The binder covers a largely hydrophobic surface on a Trm112 family protein from Xanthomonadales, formed by a helix near the target's N-terminus, the loop that follows it and a second loop later in the chain.

Target sequence: MLNPQLLDILCCPTSKVPLRLLRADELAAVNHALAQQAGDGSTPPAWEAGLVTRDRRTLYRIDAGIPVLLVDAALAVADIARFPEA

The starting design, a 94-residue minibinder: DRDDRVRVINLLDFDRRDGRYRFWFRDYDGRRYDVRIRRPDDRRDGDYDVYRYGDYLVIAYFERDGDDRFLVFTIIRADDRDRDNPAILVLRVN

Computed backbone of the complex, before any changes:
């Protein structure tokens, strides 16, 4: 589990907007969208947890408790069908 | 050279009062680098500290944006001044 004190200070590497944990409904929407991409040659791993910028634009996965804060691994919320409302 | 991007950053520990930060990163070859850095002096605008870890440099500095202060760690390869995809860890430290 990610340390809550660390979570309070993490920011998006490009926008510097603070990050928060995805809620369960948000995570489910991300995993649903990832499952729709499964036909490209490998089984996409479902995210066990994730982060979203507080302006709700950019997503980063948490992989085995480790935030993957890399620009080319980020997802745009705009690309996630049925991402829940705030 | 085509796989020289940082894949994972794990912020393990920090102590705001003592100014110590620990994290690790892994490159595409799977090599792990354990970073232990003192917080840069936040009274020096425009200055940065540079640390070397194997083939990489870790550049640490403060940045201000309005009322917020950010501690930035940028990880680049030491042998390529023209990197266009650094790994960046940004912490709000107000």
């Amino acid at each position: 589990m990610l340390n809550p004190q660390l979570l309070d200070i993490l920011c998006c590497p490009t926008s510097k907007v603070p990050l928060r944990l995805l809620r369960a409904d948000e995570l489910a929407a991300v995993n649903h969208a990832l499952a729709q991409q499964a036909g490209d040659g490998s089984t996409p791993p479902a995210w066990e947890a994730g982060l979203v910028t507080r302006d709700r634009r950019t997503l980063y996965r948490i992989d085995a408790g480790i935030p993957v804060l890399l620009v080319d691994a980020a997802l745009a919320v705009a690309d996630i069908a049925r991402f829940p409302e705030a | 050279d085509r796989d020289d991007r940082v894949r994972v950053i794990n912020l393990l520990d920090f102590d705001r009062r003592d100014g110590r930060y620990r994290f690790w990163f892994r490159d595409y070859d799977g090599r792990r680098y354990d970073v232990r850095i003192r917080r840069p002096d936040d009274r020096r605008d425009g200055d940065y500290d540079v640390y070397r870890y194997g083939d990489y440099l870790v550049i640490a500095y403060f940045e201000r944006d309005g009322d917020d202060r950010f501690l930035v760690f940028t990880i680049i390869r030491a042998d390529d001044r023209d990197r266009d995809n650094p790994a960046i860890l940004v912490l709000r430290v107000n």

At the outset, binder strand 7 forms backbone hydrogen bonds with target I9 and C11, strand 1 rests against target L6, I9 and I66, and salt bridges reach target K16 and D72. None of these binders has been made or assayed, so every structure and binding effect is a prediction. Each variant carries one binder mutation and is compared with the current lead, initially the starting design.

## Variant 1: L91Y

L91Y, in strand 7, is predicted to impair binding. Leucine packs against target I9 and L10, whereas the tyrosine variant cannot be placed reliably on the target. The larger, hydroxyl-bearing ring probably fits this aliphatic patch poorly.

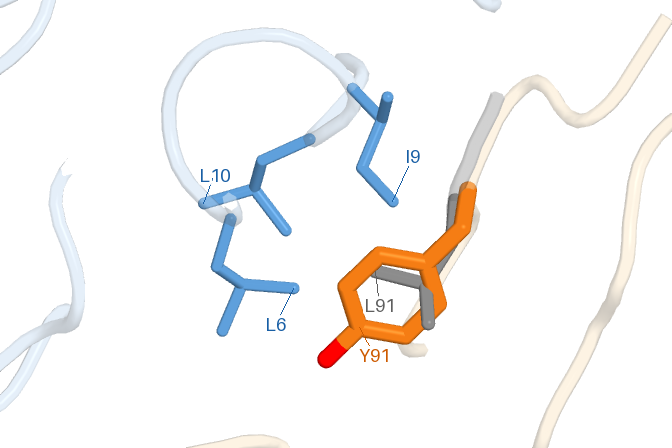
L91Y, with the old side chain in gray, the new in orange, and target L6, I9 and L10 in blue. In every panel, a dashed line is a polar contact in that particular model; the text follows the consensus of the predictions, so the two can differ.

## Variant 2: L91V

Predicted affinity also falls with L91V, and again the binding geometry is uncertain. Valine is hydrophobic but shorter, and may not reach target I9 and L10 as leucine does. The starting design remains the lead.

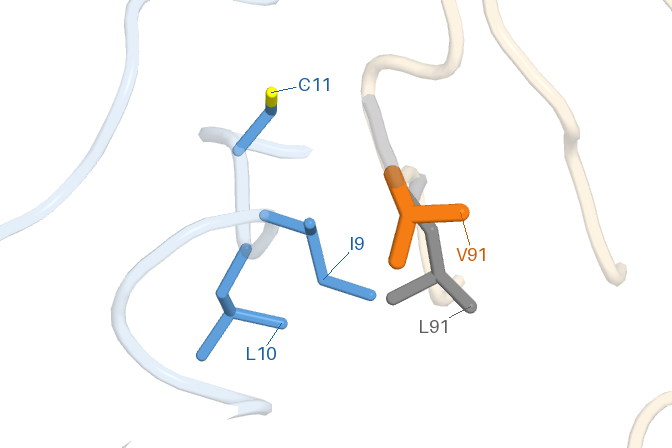
L91V beside target I9, L10 and C11.

## Variant 3: I88K

I88K, in strand 7, is predicted to improve binding greatly and becomes the current lead. Isoleucine packs against target P13, while lysine only grazes P13 and L69. Closer packing therefore does not explain the gain; a flexible, charged side chain may better suit the rim of the interface.

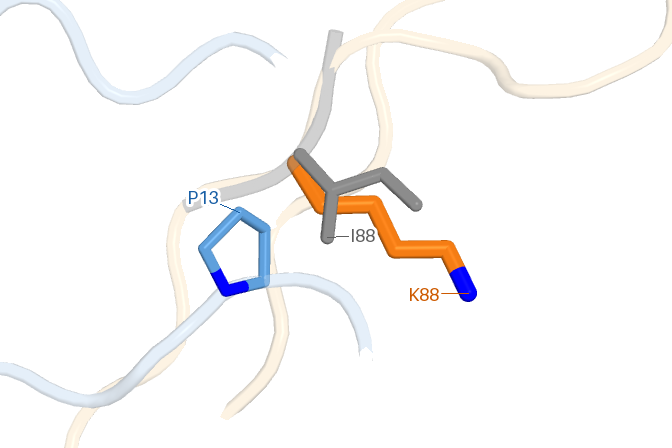
I88K near target P13.

## Variant 4: V50I

V50I is predicted to be neutral and is not kept. Neither side chain at this strand 4 position makes lasting contact with the target, consistent with an extra carbon mattering little.

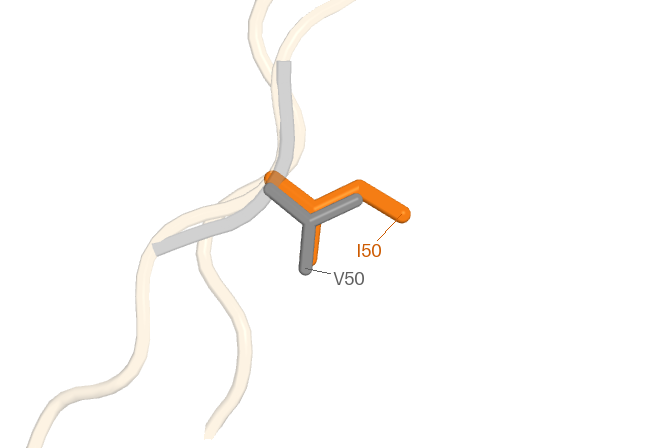
V50I, with no target residue near enough to draw.

## Variant 5: V93I

Predicted affinity rises with V93I, which joins K88 in the current lead. This loop residue just beyond strand 7 has no persistent target contact before or after, so the contacts leave the gain unexplained.

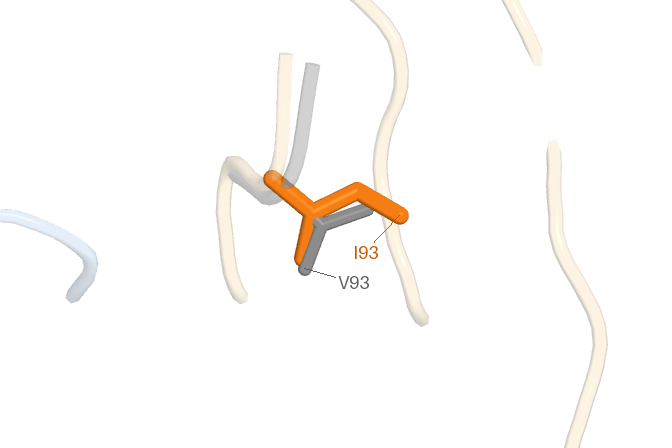
V93I, with no target residue in close range.

## Variant 6: N10A

N10A, in strand 1, is predicted to be deleterious and is dropped. Both asparagine and alanine pack against target I66. Keeping that contact is apparently insufficient, and the amide may contribute through its size or hydrogen bonding.

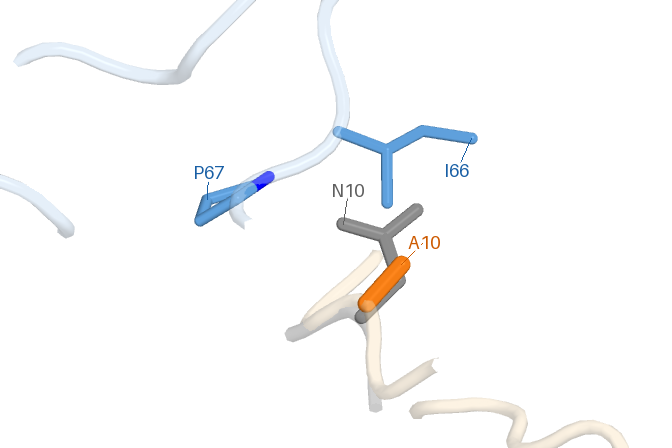
N10A beside target I66 and P67.

## Variant 7: P86R

P86R is predicted to be highly damaging. Neither residue engages the target consistently, so the cause may be indirect: proline restricts the backbone, and could shape the loop leading into strand 7.

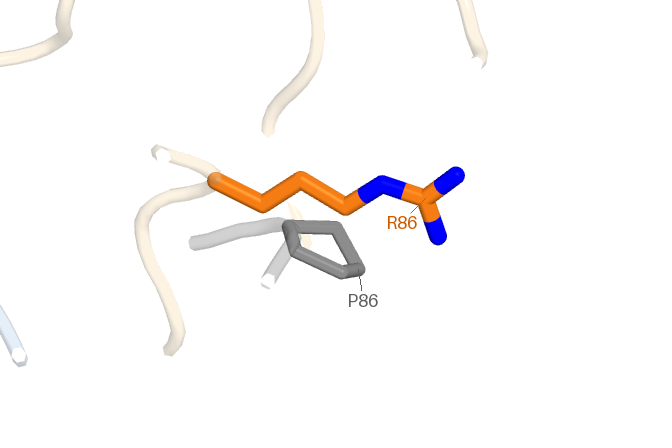
P86R, with no target residue close enough to show.

## Variant 8: R92I

With R92I, predicted affinity falls. The backbone hydrogen bond from this strand 7 position to target I9 survives, and isoleucine adds packing against target I9 and C11. More hydrophobic contact does not guarantee a better design; arginine's charge or flexibility may be worth more.

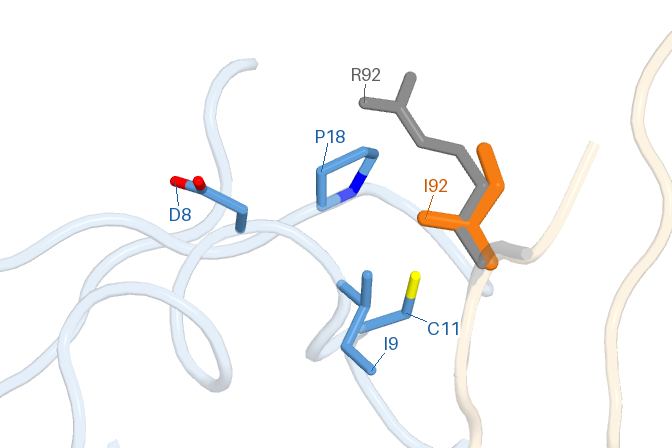
R92I among target D8, I9, C11 and P18.

## Variant 9: K88F

K88F is predicted to impair binding severely. Lysine's light touch on target P13 and L69 gives way to a complex with no dependable arrangement. Since lysine also outperforms isoleucine, this position seems to prefer a polar side chain to a hydrophobic one.

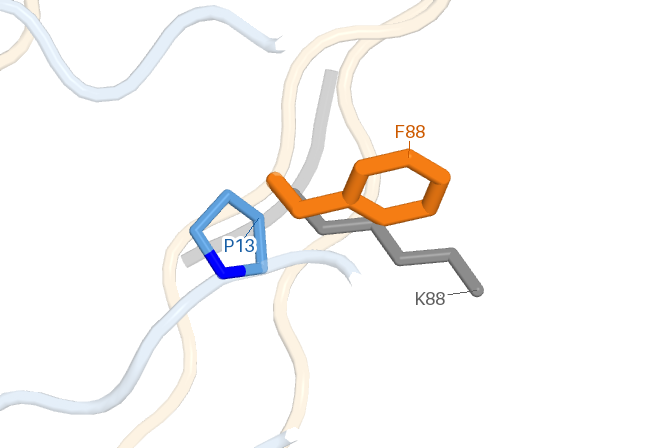
K88F near target P13.

## Variant 10: L91I

L91I is predicted to be strongly deleterious. Isoleucine keeps the packing against target I9 but loses L10. It matches leucine in size but branches nearer the backbone, so, taken with tyrosine and valine, it suggests that this site selects for leucine's shape.

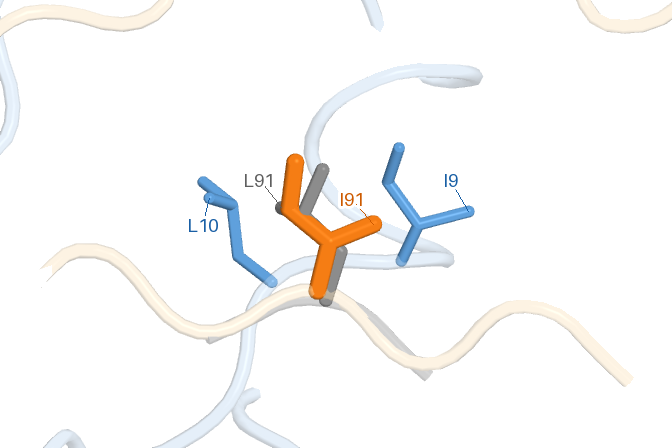
L91I beside target I9 and L10.

## Variant 11: N10D

Predicted affinity falls sharply with N10D. Aspartate still packs against target I66, but binder F14 loses its contact with target L6. A charge beside a hydrophobic residue may be costly, which would help explain why aspartate fares even worse than alanine.

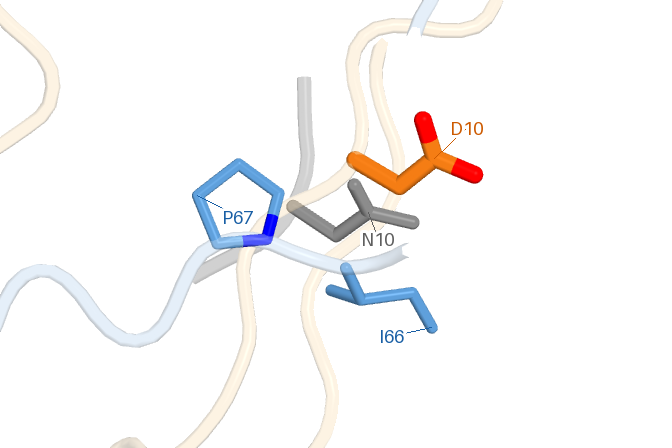
N10D next to target I66 and P67.

## Variant 12: V6M

V6M, in the loop before strand 1, is predicted to be very damaging. Valine brushes target L70, whereas methionine holds no lasting contact. Binder N85 gains a hydrogen bond to target D72, which suggests a shifted pose and does not rescue the variant.

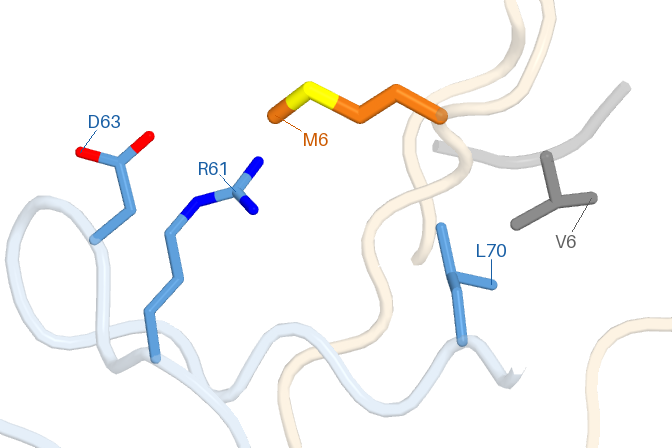
V6M with target R61, D63 and L70, the old binder superimposed on the new pose.

## Variant 13: L11F

L11F, in strand 1, is predicted to impair binding greatly. Leucine packs against target L6 and I9; phenylalanine retains only L6, and binder F14 loses both. The rigid ring probably prevents strand 1 from settling against the target helix.

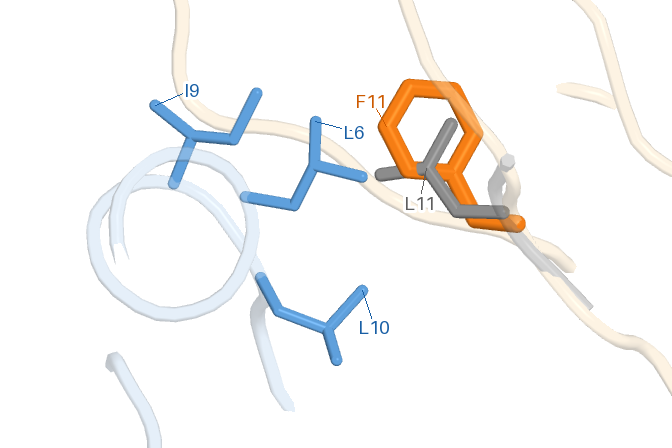
L11F facing target L6, I9 and L10.

## Variant 14: F14W

Predicted affinity falls with F14W. In the current lead, this strand 1 phenylalanine packs against target Q5, L6 and I9. Tryptophan keeps L6 and I9 but loses Q5, perhaps because its larger ring must sit differently.

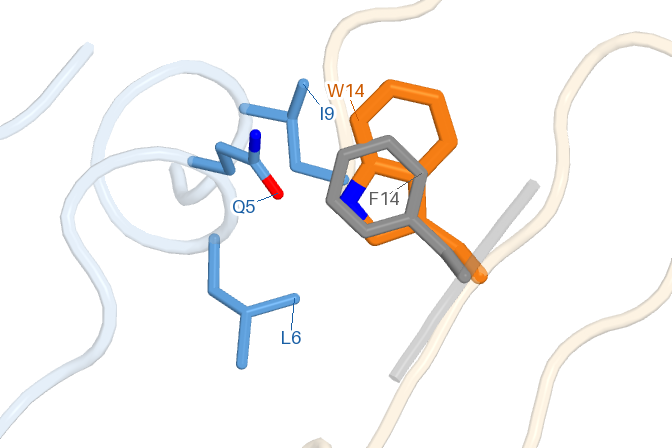
F14W against target Q5, L6 and I9.

## Variant 15: R92W

R92W is predicted to be deleterious. The backbone hydrogen bond to target I9 persists, so the contacts offer no explanation. As with isoleucine, the cost may lie in replacing a flexible, charged side chain with a hydrophobic one.

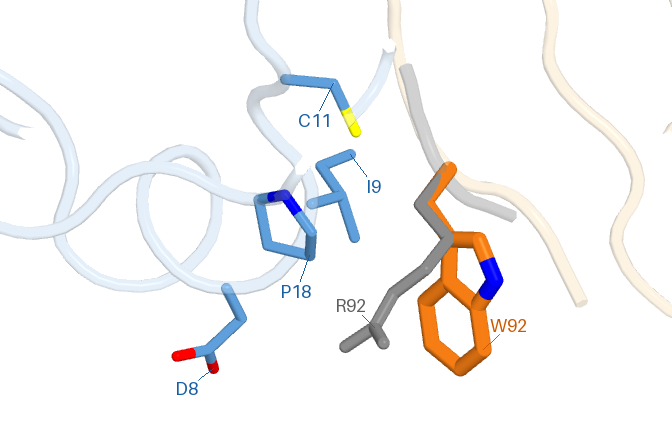
R92W among target D8, I9, C11 and P18.

## Variant 16: Y61R

Y61R, in binder strand 5, is predicted to be beneficial and joins K88 and I93 in the current lead. Neither tyrosine nor arginine keeps a contact with the target, so any effect is presumably indirect, perhaps through the binder's fold or surface charge.

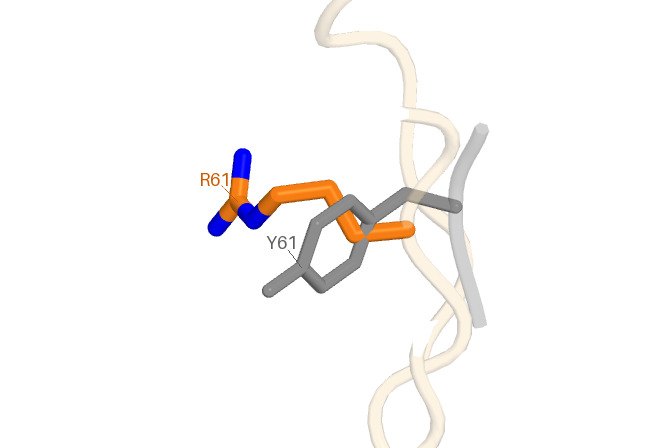
Y61R, with no target residue within drawing range.

## Variant 17: V90N

V90N, in strand 7, is predicted to be severely damaging. Valine forms a backbone hydrogen bond with target C11 and packs against target C11, P13 and K16; with asparagine, no trustworthy binding mode emerges. Asparagine is polar and less inclined to form strands, so it may undermine both roles.

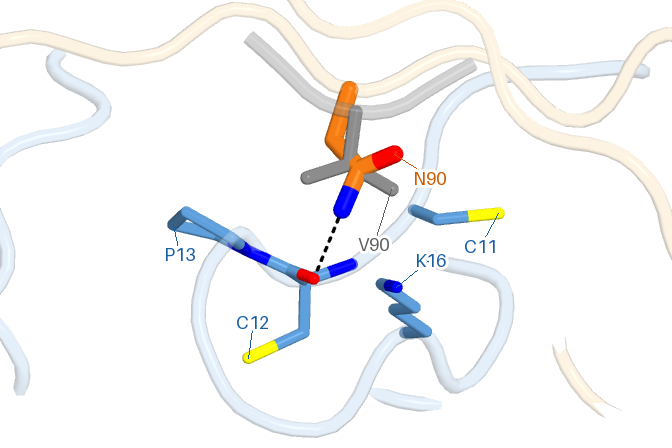
V90N beside target C11, C12, P13 and K16.

## Variant 18: L11Y

L11Y is predicted to impair binding. Leucine now packs against target L6, I9 and L10, while tyrosine merely skims L6. Binder F14 again loses target L6 and I9, and binder D4 approaches the like-charged target D72. Both aromatic replacements thus seem to unseat strand 1, though the contacts do not explain why tyrosine costs less.

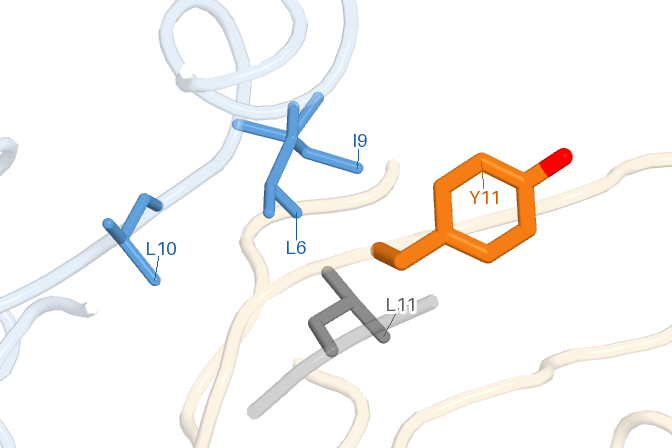
L11Y facing target L6, I9 and L10.

## What the target asks of a binder

The best design overall carries I88K, V93I and Y61R. Its predicted binding is far better than the starting design's, and its interface is modelled with confidence.

Final sequence: DRDDRVRVINLLDFDRRDGRYRFWFRDYDGRRYDVRIRRPDDRRDGDYDVYRYGDYLVIARFERDGDDRFLVFTIIRADDRDRDNPAKLVLRIN

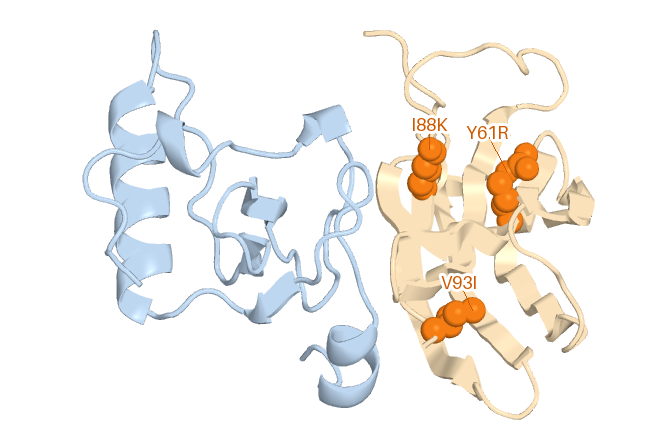
The final complex, with the target in pale blue, the binder in pale orange and the mutated side chains as orange spheres.

The predictions favor a strand that pairs with the target backbone, binder V90 with target C11 and binder R92 with target I9, supported by well-fitted hydrophobic side chains. That means leucine at binder 11 and 91 and phenylalanine at 14 around the target's L6, I9 and L10 patch, with valine at 90 against target C11, P13 and K16. Binder N10 and W24 cover target I66, while binder F70 packs against target C11 and K16 and binder E63 forms a salt bridge with K16; of these, only N10 is tested.

Around this core, the predictions favor flexible, positive side chains at binder 88 and 92, neutral asparagine at 10 and valine at 6. They also favor P86, I93 and R61, although these have no lasting target contact. They disfavor larger rings at binder 11, 14 and 91, branching close to the backbone at 91, asparagine at 90, negative charge at 10, and hydrophobic replacements at 88 and 92.